# Side-chain swaps in a minibinder against a bacterial FMN reductase

The starting design was a 63-residue minibinder with two helices set against a bacterial NADPH-dependent FMN reductase. The structures and effects described here were predicted by a structural model and, though plausible, have not been verified by measurement.

Target sequence: MKKILVFGASNSKNSINQKLAEYAASLIPDSNNTILDINNFEMPIYSIDRENKDGIHPLAYKFKKIVKEHDALIISLAEHNGSYTVAFKNIFDWISRINDGSLWYDKPVLLLSTSPGARGARTILNMAKITFSMLSKGEIISFSLPEFDKNFEDGNGIVDELLRNELKLCVKQFIEII

Starting binder: MTTNEQIAQTEGQIADVEAQIRAALGAGDEEESERLIRLLRRLQSKLDRLLPRAEFEEFLRGE

Backbone model:
């Protein structure tokens, strides 16, 4: 049984990206899913001065250990001003200082994004595909869900037939590589 | 062909493929719908490479 680490890359209380990540995970048969809340990894903003004074933050080690214990990841990215949320970027910056393996330990990533708008956070999704591919050898399969409020219903998931089948194909491809 | 012409052509192809996917799904043709979805995703990737850095999403509560 494959262990899948699942989170939305947002610190929002009612994160739509958390909902999308959980929905995508639910489409994988017979997986052991860990639903992570990145609010449990709130750290001071990364700086070299903080690292020099106190070393790498303990929560960064905890986060990376959790990644190491899983076989693959499902990450749904929120977009703030064309980039990551500060919450996710801070985790990313802190864990990048740990020299025990590559980003995500080269594990496969189903990389998602969604927003209320027509672009579905596609700007950060495309940037992250590049960045993660430069820092990890693991295969990345990606999908963007536009117009979350129209296309997603709590309890039902993606309600548009075309978008639902797009994600199902992405998940099928993801299953084949995990 | 100019970049704008390539964008318009790709957008037209995407719209056409989307219509074909919906028809294949309505007919229950899983093999055809899967083939067309794979094509759609290649066209989406092509469009992403052609578009300049686009509009920022606004910061939204509940994201």
């Amino acid at each position: 049984m494959k262990k899948i680490l699942v989170f939305g890359a947002s610190n929002s209380k009612n994160s739509i990206n958390q909902k999308l990540a959980e929905y995508a995970a639910s489409l994988i048969p017979d997986s052991n899913n860990t639903i992570l809340d990145i609010n449990n990894f709130e750290m001071p903003i990364y700086s070299i001065d903080r690292e020099n004074k106190d070393g790498i933050h303990p929560l960064a080690y905890k986060f990376k250990k959790i990644v190491k214990e899983h076989d693959a990841l499902i990450i749904s990215l929120a977009e703030h001003n064309g980039s990551y949320t500060v919450a996710f970027k801070n985790i990313f910056d802190w864990i990048s200082r740990i020299n025990d393996g590559s980003l995500w330990y080269d594990k496969p990533v189903l990389l998602l994004s969604t927003s209320p708008g027509a672009r579905g956070a596609r700007t950060i999704l495309n940037m992250a595909k590049i960045t993660f591919s430069m820092l990890s050898k693991g295969e990345i399969i990606s999908f963007s869900l536009p117009e979350f409020d129209k296309n997603f219903e709590d309890g039902n998931g993606i309600v548009d037939e075309l978008l639902r089948n797009e994600l199902k194909l992405c998940v099928k491809q993801f299953i084949e590589i995990i | 062909m100019t970049t704008n012409e390539q964008i318009a052509q790709t957008e037209g192809q995407i719209a056409d493929v989307e219509a074909q996917i919906r028809a294949a799904l309505g007919a229950g043709d899983e093999e055809e719908s899967e083939r067309l979805i794979r094509l759609l995703r290649r066209l989406q990737s092509k469009l992403d490479r052609l578009l300049p850095r686009a509009e920022f999403e606004e910061f939204l509560r509940g994201e």

On binder helix 1, E18, I21 and R22 surrounded target L162, R22 formed a salt bridge with target D160, and L25 rested against target E161 and N165. Helix 2 followed the target helix bearing E166, L169 and K172, while binder R41 reached the backbone of target S142 and binder D48 met target R122 and N126. The binder's C-terminal stretch, from E55 onward, extended to another patch that included target I16 and E79 through G82.

## 1. R22G

With R22G, the binder was expected to bind far less tightly than the start, which remained the incumbent. The arginine on helix 1 had paired with D160 in a target loop and lain against target L162. Glycine can do neither and tends to destabilize helices. Either loss could have mattered, but the design had no reliable pose to inspect.

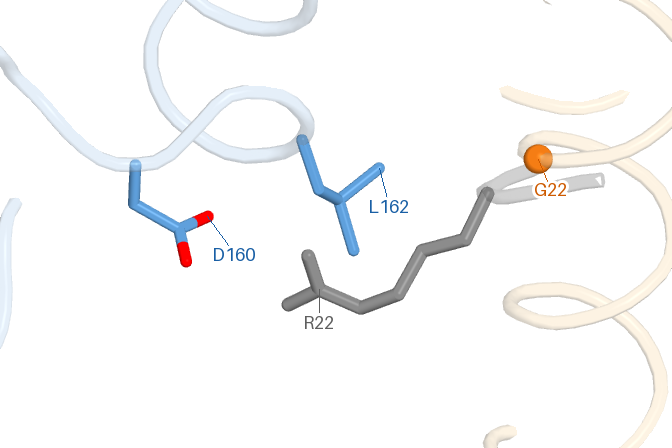
R22G near target D160 and L162, with the old side chain in gray, the new residue in orange and target residues in blue. These views use one predicted model apiece and draw its polar contacts as dashes; the discussion ignores those that don't recur across predictions.

## 2. R41V

Modeled next was R41V, and it appeared to impair binding severely, so it was dropped. From helix 2, the arginine had hydrogen-bonded to the backbone of target S142, on a strand, and touched target C170. No dependable pose emerged for the variant. Valine's short side chain has no hydrogen-bond donor, so the link to the strand was presumably lost.

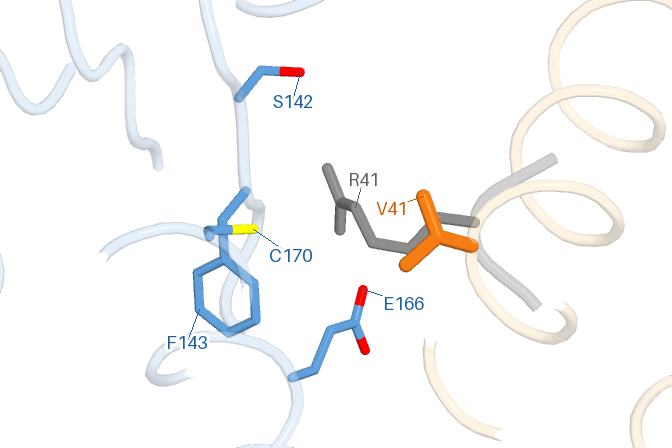
R41V beside target S142, F143, E166 and C170.

## 3. E18K

For the E18K variant, predicted affinity rose, and it became the incumbent. Both glutamate and lysine lay against target L162 from helix 1, while binder R41 lost its touch on target C170, so the contacts did not explain the gain. A positive charge may simply have suited the acidic neighborhood of target D160, E161 and E166.

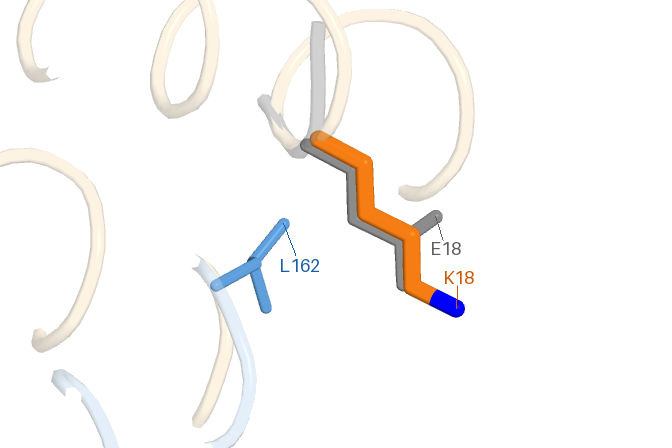
E18K beside target L162.

## 4. E57W

The binder was changed by E57W, and what followed was a predicted weakening of binding. Late in helix 2, the glutamate had hydrogen-bonded to target S115 and, through its backbone, to target E79, N81 and G82. Tryptophan leaned on N81 and G82 but kept none of those bonds, suggesting that its bulky ring disturbed a polar fit. The incumbent stood.

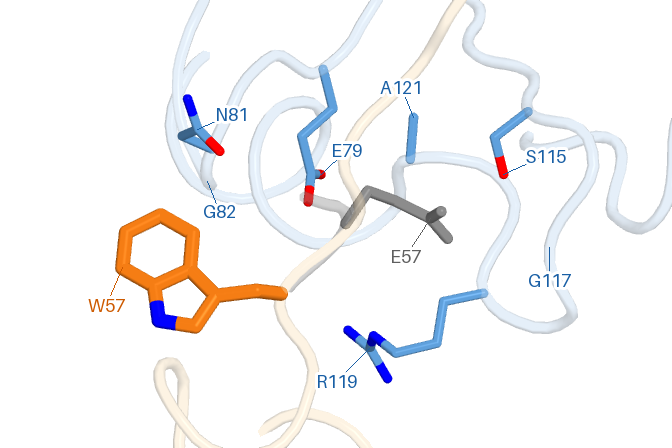
E57W among target residues including E79, N81, G82 and S115.

## 5. Q44D and F56S

The affinity prediction for Q44D with F56S was a decline from the incumbent, and neither helix 2 swap was kept. Binder Q44 had grazed target R122 and E166, and aspartate put a negative charge beside that glutamate. Binder F56 had covered target N81, G82 and T123, whereas serine only brushed target E79. The bridge from binder R22 to target D160 also disappeared. Charge repulsion and lost packing were both plausible causes, and this design could not separate them.

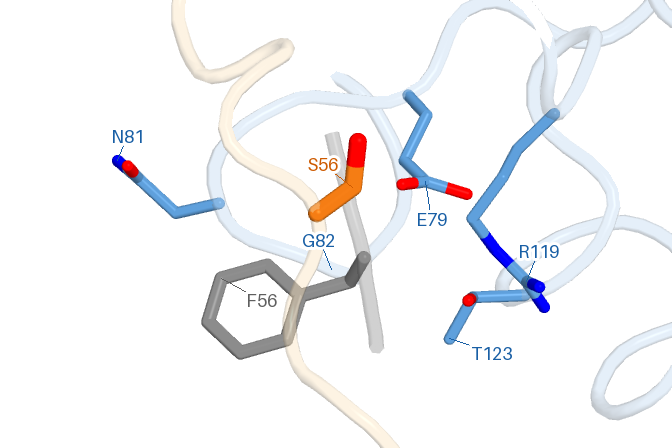
F56S with target E79, N81, G82, R119 and T123.

## 6. R41K and E63Q

After R41K and E63Q, computed binding remained comparable, and the incumbent stayed. Lysine preserved the hydrogen bond to the target S142 backbone, though not the salt bridge that arginine made with target E166 in the incumbent. At the binder's terminus, E63 had contacted target S12 and S15 through N17, mostly through its backbone, while glutamine found no lasting partner. The pose also shifted. Lysine seemed a workable donor and the terminal contacts dispensable, although opposing effects could have canceled.

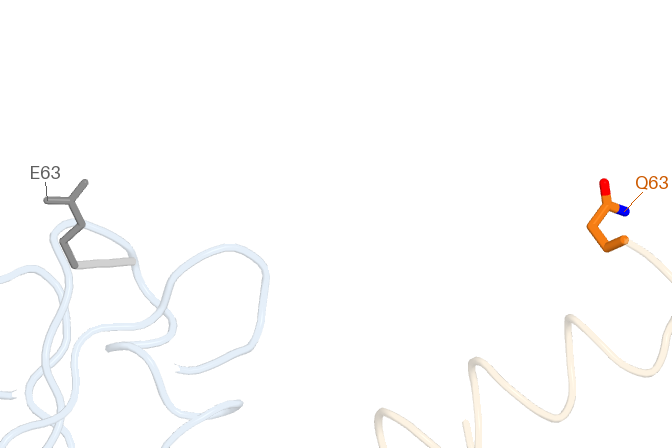
E63Q, with the old binder laid onto the new pose and no target residue close enough to draw.

## 7. R38M

With R38M, the binder was expected to bind about as tightly as the incumbent, and the swap was not kept. Both side chains reached from helix 2 to target L169, and the backbone of binder E63 gained a hydrogen bond to target S10. Arginine had probably been using its aliphatic stem against the leucine, a job methionine could do as well.

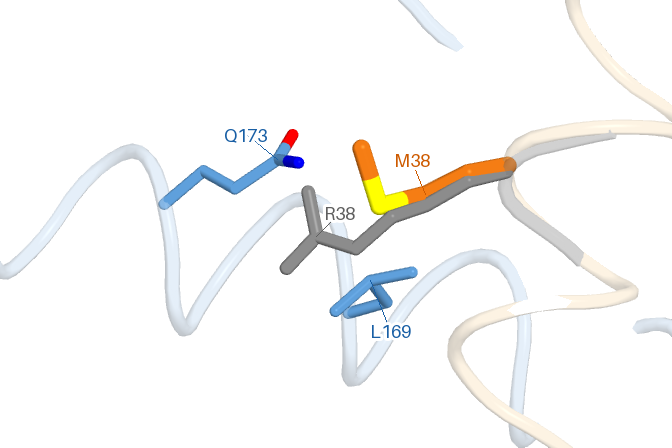
R38M beside target L169 and Q173.

## 8. E58A

Here the modeled swap was E58A, which appeared to enhance binding and joined E18K in the incumbent. Near the end of helix 2, the glutamate had only skimmed target E79 and N81. Alanine made no persistent contact, and the binder settled into a different pose. Removing an acid near target E79, or adding a good helix former, might have helped, but no new contact at this position accounted for the gain.

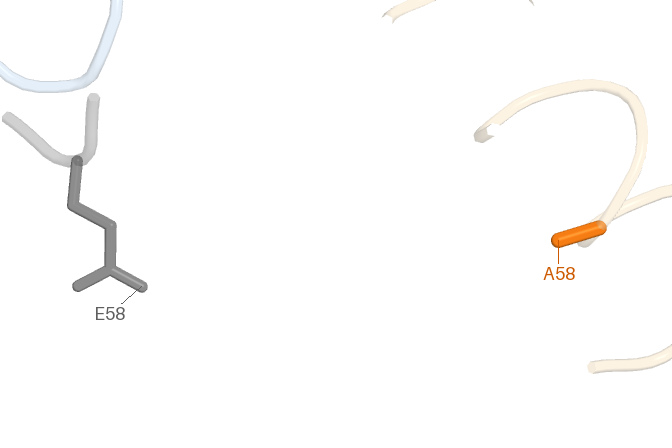
E58A, with the old binder superposed on the new pose and no target residue within drawing range.

## 9. G26A

For the G26A variant, predicted affinity stayed roughly level, leaving the incumbent in place. Neither residue held a contact with the target from this position on helix 1. Alanine usually stabilizes a helix relative to glycine, but any such benefit did not show here.

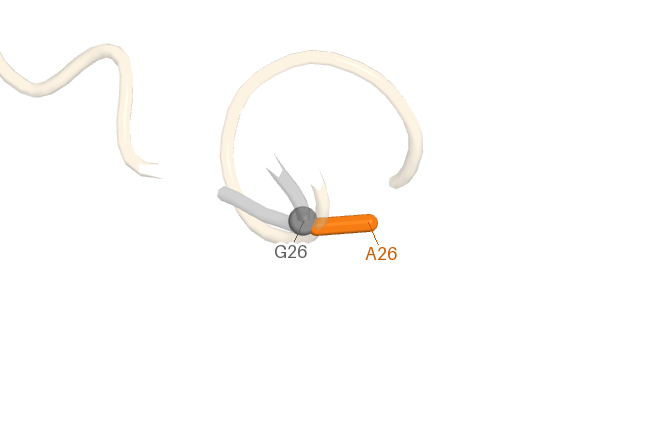
G26A, with no target residue near enough to draw.

## 10. Q20R

The next design carried Q20R, with essentially no net effect on modeled binding, and was set aside. Neither glutamine nor arginine engaged the target consistently. Taken with E18K, this suggested that any benefit of making helix 1 more positive depended on the position, or on removing an acid at the same time.

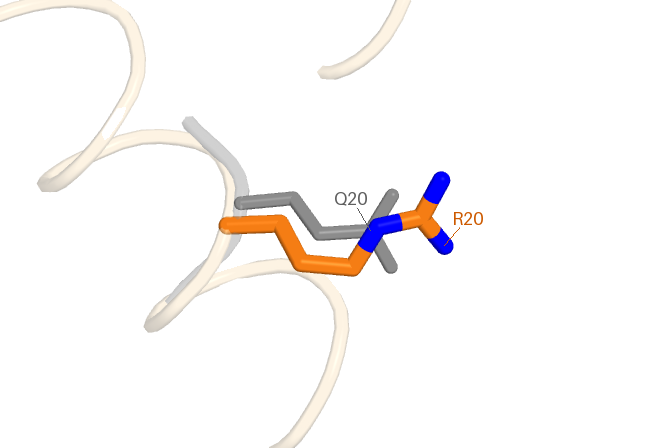
Q20R, with no target residue within drawing range.

## 11. D48S

The affinity prediction for D48S was a steep decline from the incumbent, so aspartate stayed. From helix 2, it had nestled against target R122 and N126, forming a salt bridge with the first and a hydrogen bond with the second. Serine scarcely reached N126, and binder R38 now sat near the like charge of target K172. The shorter, neutral side chain probably could not hold this polar anchor.

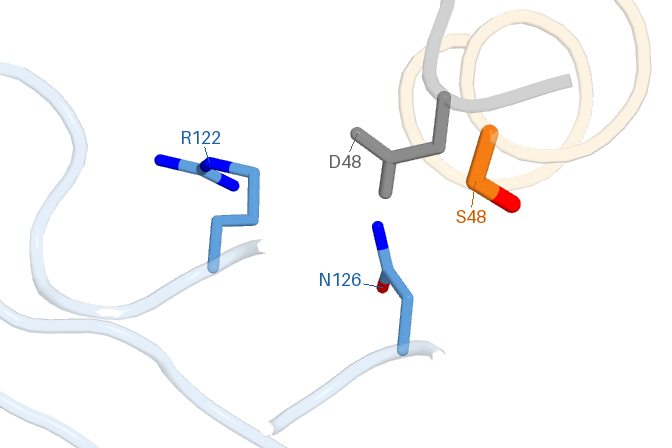
D48S beside target R122 and N126.

## 12. L40Y and Q44M

After L40Y and Q44M, computed binding improved, and both helix 2 swaps entered the incumbent. Binder L40 had made only glancing contact with target L162 and E166, whereas the larger tyrosine lay against both. At binder position 44, methionine kept a faint touch on target R122 and gave up the one on target E166. Better filling by the aromatic ring was a reasonable explanation, but neither swap was tried alone, so the gain belonged to the pair.

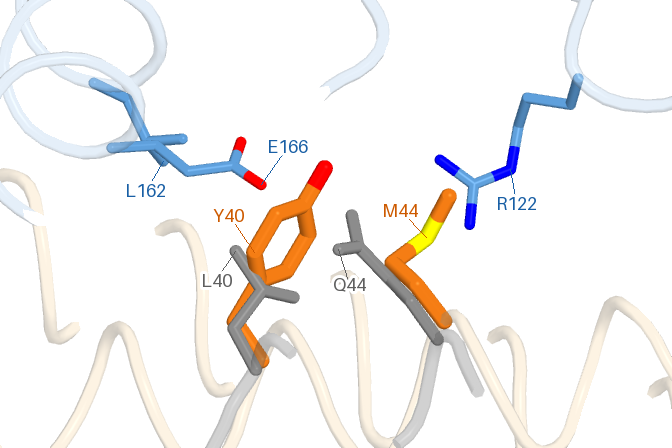
L40Y and Q44M with target R122, L162 and E166.

## 13. R41Y

With R41Y, the binder was expected to bind far less tightly, and the incumbent held. Arginine had bonded to the target S142 backbone while lying along target E166 and pairing with its charge. The tyrosine variant could not be placed with confidence. Alongside the valine and lysine designs, this suggested that the site called for a long, flexible, positive donor, which a rigid neutral ring could not replace.

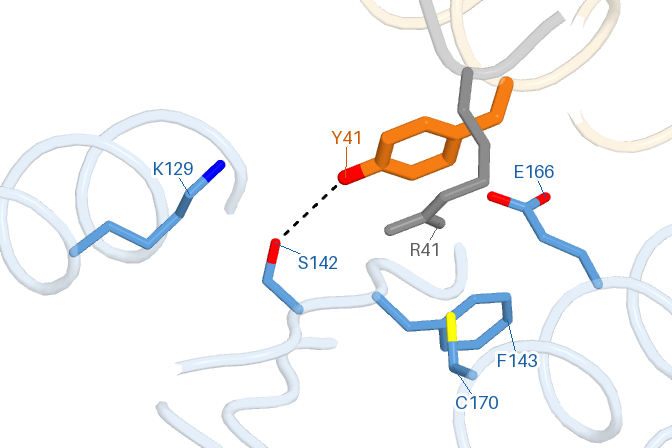
R41Y among target K129, S142, F143, E166 and C170.

## 14. L25Y

When L25Y was modeled, it appeared to impair binding greatly, and leucine was retained. The leucine on helix 1 had fitted against E161 and N165 on the target helix. Tyrosine may have been too large for that space, although without a trustworthy pose a clash remained conjecture.

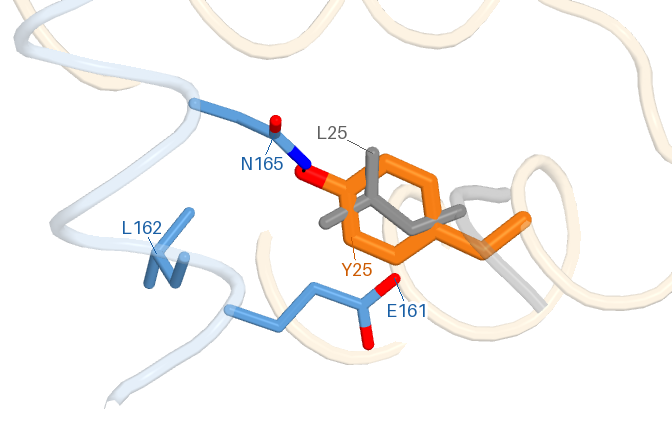
L25Y beside target E161, L162 and N165.

## 15. L25G

For the L25G variant, predicted affinity fell sharply, and the incumbent was unchanged. Glycine lost the contacts with target E161 and N165, and nearby binder R22 let go of target D160 and L162. With both a larger and a smaller residue faring badly, leucine seemed to provide the size and helical support needed to seat this part of helix 1.

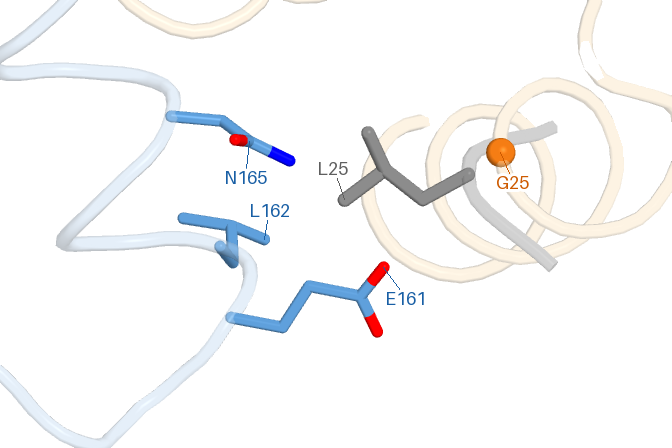
L25G beside target E161, L162 and N165.

## The resulting design and the target's preferences

The best of the series was design 12, carrying E18K, L40Y, Q44M and E58A. It was predicted to bind far better than the start, with a confidently modeled interface.

Final binder: MTTNEQIAQTEGQIADVKAQIRAALGAGDEEESERLIRLYRRLMSKLDRLLPRAEFEAFLRGE

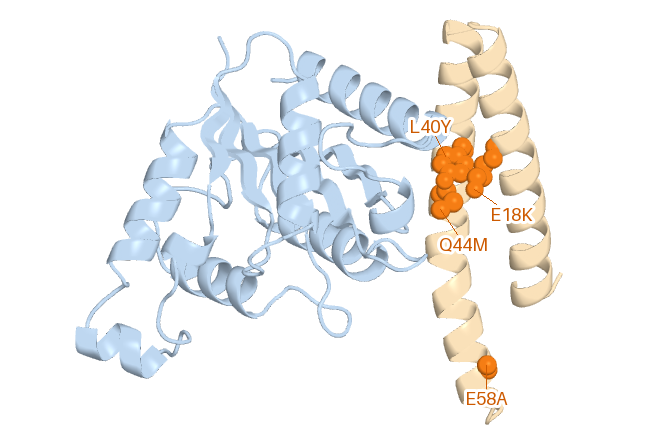
The whole final complex, with the target in pale blue, the binder in pale orange and side chains that differ from the start as orange spheres.

The predictions favored a binder that covered the target helix from E161 to K172. Binder K18, I21 and R22 gathered around target L162, and a medium-sized hydrophobic residue, L25, fitted against target E161 and N165. Binder E34, I37 and R38 covered target L169, with E34 also bridging to target K172 and methionine serving about as well at position 38. Lysine was preferred to glutamate at binder position 18, as was the pair Y40 and M44 to the original leucine and glutamine.

Around that packing, the predictions favored three polar anchors on the binder: arginine at 22 for target D160, a long positive donor at 41 for the target S142 backbone, and aspartate at 48 for target R122 and N126. The binder's C-terminal stretch held no steady contact in the final pose, and alanine was preferred to glutamate at 58. The predictions weighed most heavily against stripping the anchors of their charge and reach, or putting glycine or tyrosine at binder position 25. They also disfavored tryptophan at 57 and the combination of aspartate at 44 with serine at 56.